Client: What surface does this minibinder cover on its target, a DUF4232 domain-containing protein from Pseudonocardiaceae?

The target: MRTMAGAILVAGVVFTACGGPTGGPAQPTGNDNTATSPRTTAHPVSLSKPENEGVRCTAEMLQGRIELQDQGAGQRYGQLVVTNVSDRACQLYGYAGLELVSSARGERLPTNVERVDEPGPSLVRLAPGERAAMSLHWGVVPGSGEPYDRPCQPEADVLSVIPPDETEPFRVPWSFGVVCQQGRIEAGAFHGL

The starting binder: GIELKVYKEDGVWVFTLKSEEDNYEEKFVRKDLTEEQVEISGKLVAEMMKRYLRRLRRLRRRR

Structure prediction before any mutation:
Amino acid sequence: MRTMAGAILVAGVVFTACGGPTGGPAQPTGNDNTATSPRTTAHPVSLSKPENEGVRCTAEMLQGRIELQDQGAGQRYGQLVVTNVSDRACQLYGYAGLELVSSARGERLPTNVERVDEPGPSLVRLAPGERAAMSLHWGVVPGSGEPYDRPCQPEADVLSVIPPDETEPFRVPWSFGVVCQQGRIEAGAFHGL
Amino acid sequence: GIELKVYKEDGVWVFTLKSEEDNYEEKFVRKDLTEEQVEISGKLVAEMMKRYLRRLRRLRRRR
């Protein structure tokens, strides 16, 4: 048996929607002539999605770039930085889908994203012009079980990015060469900048 | 150019790449290679890093 006691607490708060002061009687007794003809004009906009509700950032709303932050021991640490280039606020929650692409070869490359909890998901709201990032970590030398006499895979020149919970990608230049271990990228969730 | 040094330490191959021109130095570790294979692999990695550093120089000049 579940009682909604919490709702009562909320109601006590604030509906002062009509906390009208005592003063100023509004209306004389009136009169009944309120039976106005109904109007069947175009009904008011029954907006089920007001503009200020959280809208997900779509690929068309974002531009991105990779900023390299550190390197050493065959490892690369960078960020996928995205900017809301639209004229509307939008939000991001979680991890983008990522795919390495060789546009010179016209092919998608093996890409395996390992989602890490550093940071884990949180809601990021972006006003127009604001930015968010995903931290990325990848390796650039062949490891165990990979060829010793050729690159572990072709070099990417594009990263295809699908925003969280979306299906359409946008493209980001990739200038950082090969990603070994079959395109293994460890990625943190989006966070605000 | 890139200067490559390769040596074995504690059962693991170590590749050290250095470029004074790019103020770059990096150490890489590989296992599971014979001496012949490590020489081949070291040269491959050096060529990959040479291309990578060239690409980074171009990006910096565009700013």

Consultant: Mostly loops, along with some neighboring strand residues, which the binder meets with its helix and third strand. The structures and binding effects here are all computed, so treat them as plausible estimates rather than measurements. Each candidate makes substitutions in the template, the best binder so far.

Client: Tell me whether I40→M, in the helix, leaves binding better or worse.

Consultant: Neither; predicted binding is about equal. Both side chains rest against target Y148 and D149, so methionine seems to do the same job. The template stays.

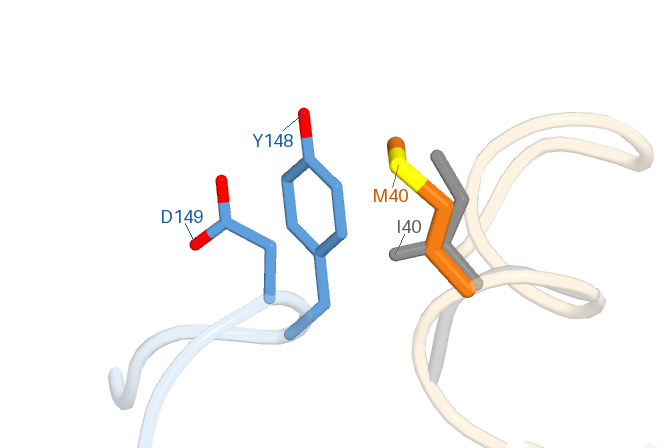
I40→M beside target Y148 and D149, with the old binder laid onto the new pose, the old side chain gray, the new one orange and target residues blue. Here and below, any dashes link polar atoms that lie close in one sampled model; the text follows the consensus of the predictions, so the two can differ.

Client: With Q37→P and R55→V, does the binder become less sticky?

Consultant: Yes, far less sticky in the prediction. In the template's helix, Q37 lies against target Y148, while R55 forms a salt bridge with target E155 and touches S175. The candidate cannot be placed reliably. Proline may disturb the helix and valine removes a charge, but their effects cannot be separated.

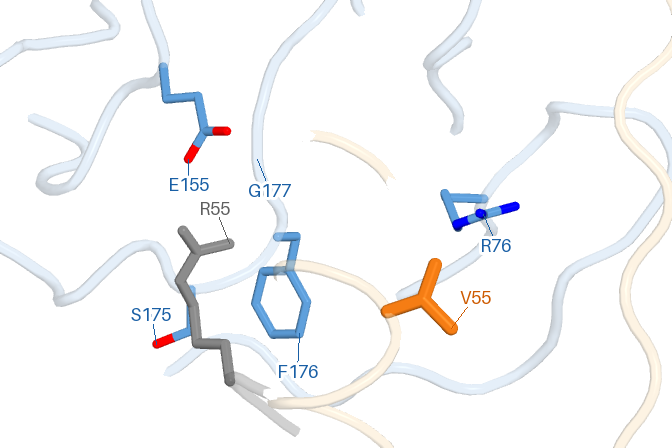
R55→V laid onto the earlier pose, near target R76, E155, S175, F176 and G177.

Client: Quick check on I40→T with M49→I: gain, loss, or wash?

Consultant: A predicted gain, and this becomes the template. Threonine keeps the contacts with target Y148 and D149, while helix position 49 trades contact with target V140 for a light brush against R76 and V141. Binder R30 also gains hydrogen bonds to the target backbone at E146 and P147, and contact with Y148. That loop may sit more snugly, though neither substitution can take sole credit.

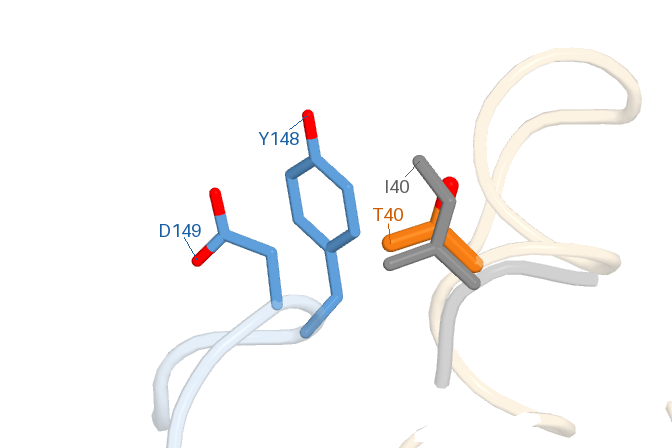
I40→T beside target Y148 and D149.

Client: Does F28→T with V45→M retain less affinity than the template?

Consultant: Yes, it is predicted to retain far less. Binder F28, on the third strand, covers target G74 and V141, and V45 meets that same valine from the helix. Both replacements only graze this patch. Losing the broad aromatic ring could loosen the fit, as could accommodating a longer side chain at 45.

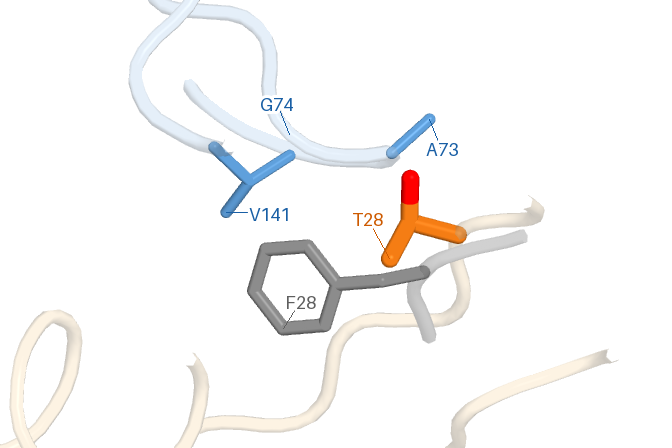
F28→T beside target A73, G74 and V141.

Client: Does S41→Q leave binding better or worse?

Consultant: Worse, as modelled. Glutamine keeps this helix position's contact with target Y148 and adds a hydrogen bond to the backbone of target P142. However, binder R30 loses its packing against that proline, and binder D32 lets go of target S144 and G145. The longer side chain may win its bond at its neighbors' expense.

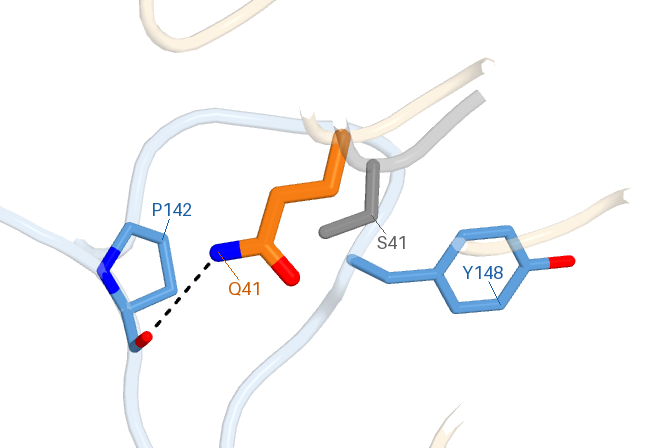
S41→Q beside target P142 and Y148.

Client: Does V45→A make the binder less sticky?

Consultant: No, it is predicted to be stickier, and becomes the template. Valine touches target V141, whereas alanine has no lasting target contact. Farther along the helix, binder L56 gains target L68 and binder L59 gains target F176, although binder R30 loses some loop contacts. A smaller side chain may let the helix settle better.

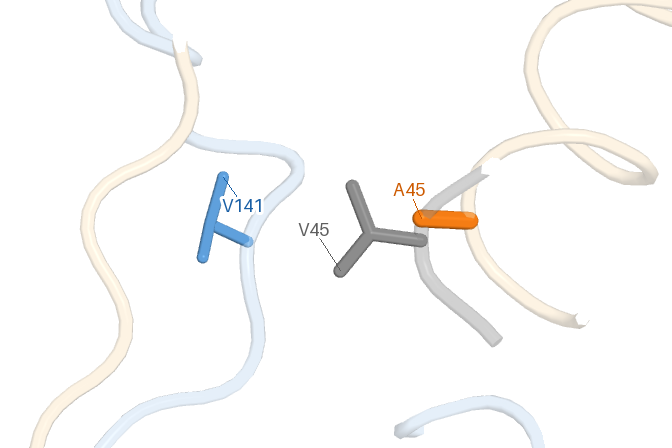
V45→A beside target V141.

Client: T40→V: gain, loss, or wash?

Consultant: A predicted wash, so threonine stays. The similarly shaped valine also meets target Y148 and D149, suggesting the hydroxyl is dispensable. Binder S41 gains a hydrogen bond to the backbone of target Y148, without evident benefit.

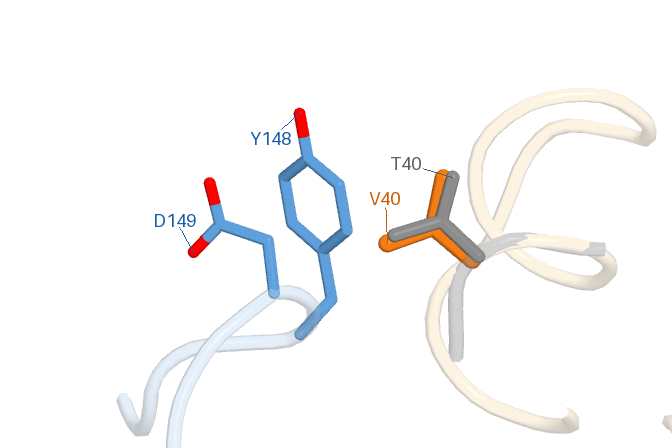
T40→V beside target Y148 and D149, with the old binder laid onto the new pose.

Client: Does K31→E with T40→I retain less affinity?

Consultant: No, expected affinity is about the same, and the template stands. Binder loop position 31 has no persistent target contact with either charge, and isoleucine occupies threonine's place against target Y148 and D149.

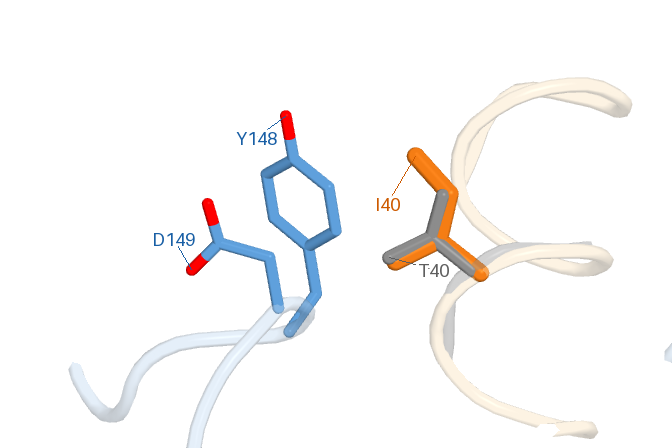
T40→I beside target Y148 and D149.

Client: Tell me whether L44→M with R55→Y binds better or worse.

Consultant: Far worse, by prediction. In mid-helix, methionine keeps leucine's contacts with target D149, R150 and P151. Tyrosine lies against target L68, S175 and F176 but gives up the salt bridge to E155. Binder Y52 also loses its hydrogen bond to target R76, and binder L56 loses its hydrophobic partners. The contacts cast suspicion on the new tyrosine, but methionine may contribute.

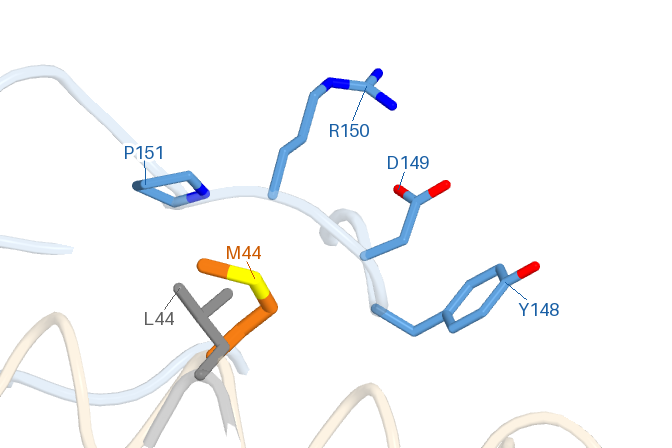
L44→M beside target Y148, D149, R150 and P151.

Client: With E26→S, does the binder become less sticky?

Consultant: Yes, far less, as computed. From the third strand, glutamate touches target G72, hydrogen-bonds to the backbone of A73 and G74, and pairs with the positive R76. Serine holds none of these, and the pose shifts. It presumably lacks both the reach and the charge.

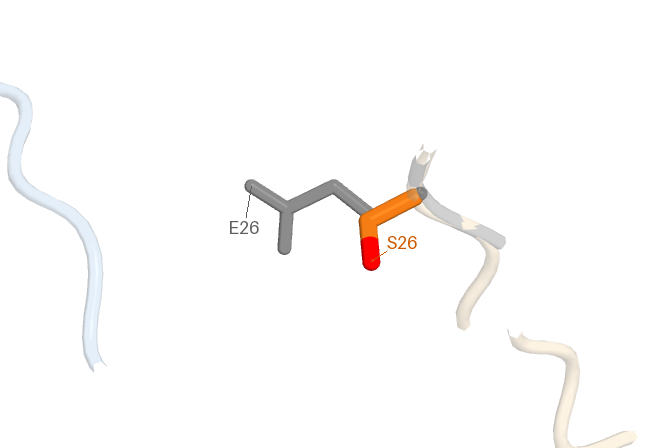
E26→S, with the old binder laid onto the new pose and no target residue close enough to draw.

Client: Quick check on F28→D with R30→F: gain, loss, or wash?

Consultant: A large predicted loss. In the template's third strand, F28 covers target G74, V140 and V141, and R30 leans on target P142. No trustworthy arrangement emerges for the candidate. Placing a carboxylate against valines is probably costly, though the change at 30 may matter too.

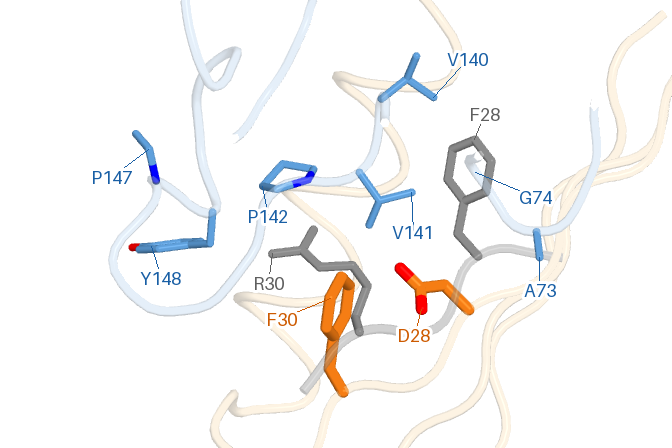
F28→D and R30→F laid onto the earlier pose, near target A73, G74, V140, V141, P142, P147 and Y148.

Client: Does E26→W with L33→I retain less affinity?

Consultant: Yes, its modelled affinity is lower. The pose shifts, and tryptophan exchanges glutamate's polar network for contact with target H137, W138, G139 and V141. In the binder's loop, isoleucine meets target Y148 more fully than leucine does, while binder R51 loses its salt bridge to target E155. The added packing apparently cannot repay the lost polar interactions.

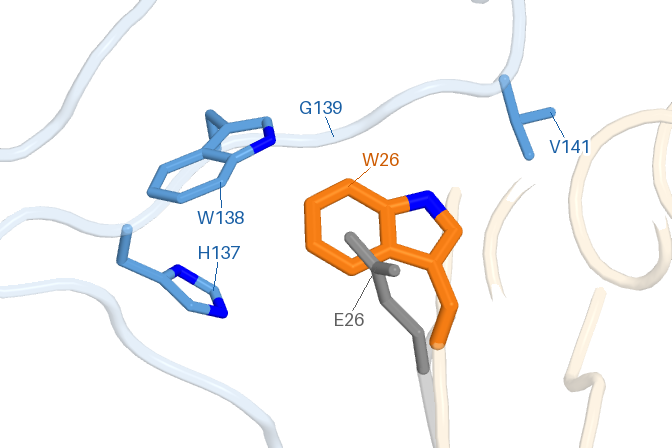
E26→W beside target H137, W138, G139 and V141, with the old binder laid onto the new pose.

Client: Is binding better or worse with Q37→F?

Consultant: It is predicted to be far worse. Glutamine sits against target Y148, but this candidate has no dependable pose, so its contacts cannot explain the result. A rigid, bulky ring may simply not fit beside that loop.

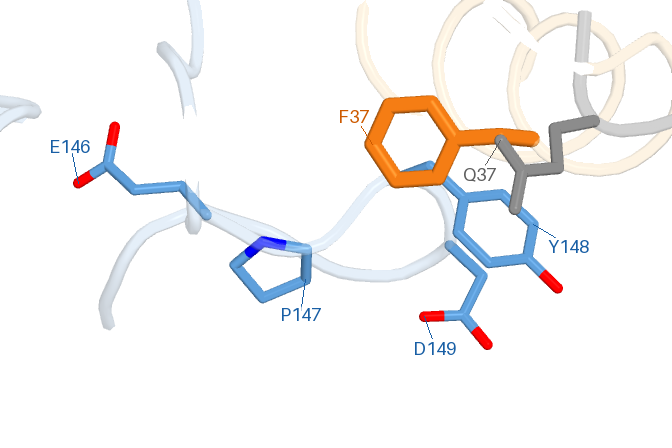
Q37→F laid onto the earlier pose, near target E146, P147, Y148 and D149.

Client: Does R55→I make the binder less sticky?

Consultant: Yes, less sticky in the prediction. Isoleucine still touches target S175 but cannot pair with E155. The binder shifts, and its Y52 loses the hydrogen bond to target R76 and contact with F176. Valine and tyrosine here also appear in poorer candidates, consistent with arginine's charge helping to position the helix.

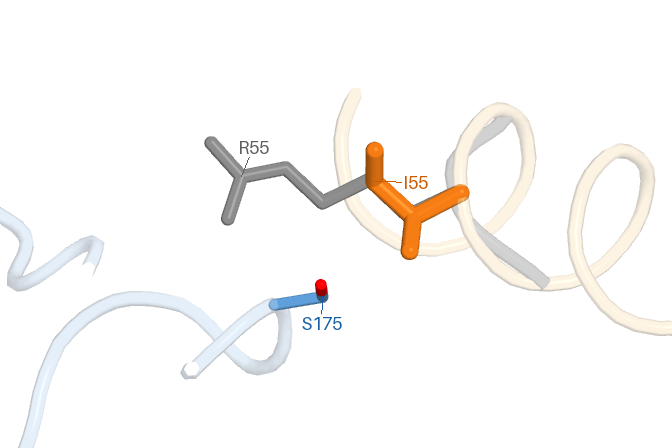
R55→I beside target S175, with the old binder laid onto the new pose.

Client: L56→Y: gain, loss, or wash?

Consultant: A large computed loss. Both side chains reach from the helix to target L68 and F176, and binder L59 loses contact with target S175. That hardly explains so large a drop; perhaps the bigger, more polar ring fits this hydrophobic patch poorly.

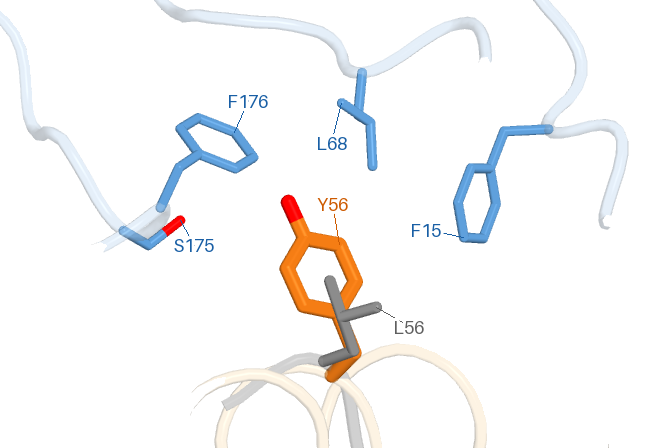
L56→Y beside target F15, L68, S175 and F176, with the old binder laid onto the new pose.

Client: Does T40→I alone retain less affinity than the template?

Consultant: No, predicted affinity is about the same, so threonine stays. Contacts with target Y148 and D149 persist, and binder S41 again gains a hydrogen bond to that tyrosine's backbone. The matching result with K31→E included suggests that the charge reversal is neutral too.

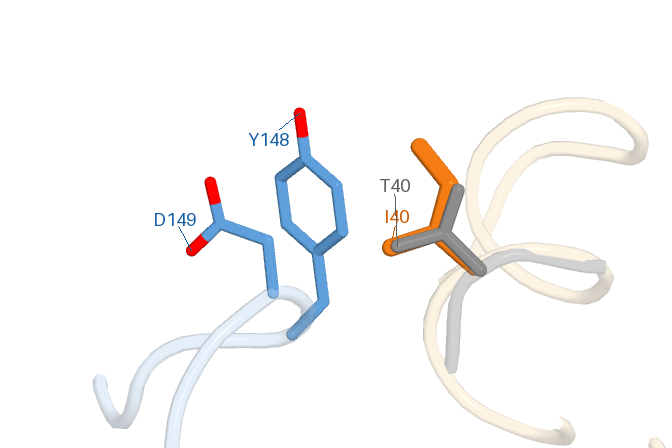
T40→I beside target Y148 and D149, with the old binder laid onto the new pose.

Client: Which design comes out best overall?

Consultant: The one carrying I40→T, V45→A and M49→I. It is predicted to bind far better than the start, with a confidently modelled interface.

Its sequence: GIELKVYKEDGVWVFTLKSEEDNYEEKFVRKDLTEEQVETSGKLAAEMIKRYLRRLRRLRRRR

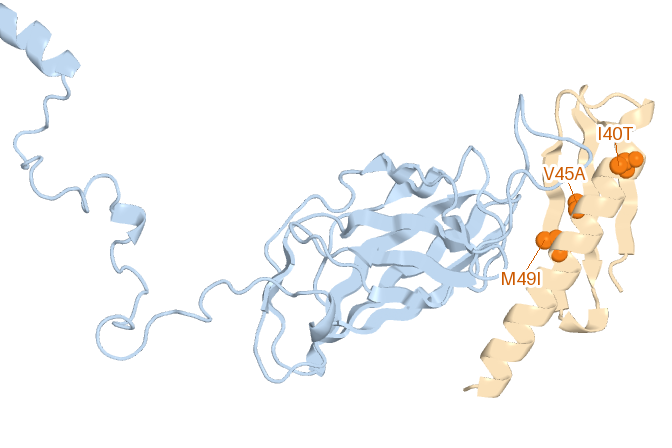
The final complex, with the target pale blue, the binder pale orange and the side chains changed by I40→T, V45→A and M49→I as orange spheres.

Client: So what does this target want from a binder?

Consultant: On the binder's strand, the predictions favor glutamate at 26 for target R76 and the nearby backbone. They probably favor phenylalanine at 28 for target V140 and V141, though that evidence comes from paired substitutions.

On the helix, they favor glutamine at 37 and a small serine at 41 beside target Y148, alanine at 45, arginine at 55 for target E155, and leucine at 56 for target L68 and F176. Binder L44, M48, R51, Y52 and L59 also carry the modelled interface, but their preferences are not isolated, nor is that of I49. Position 40 tolerates several side chains.

Avoid removing the charges at 26 and 55, or adding bulk at 37, 41 and 56. Judge each substitution across the whole interface, because a new contact can accompany weaker predicted binding, and giving one up can improve it.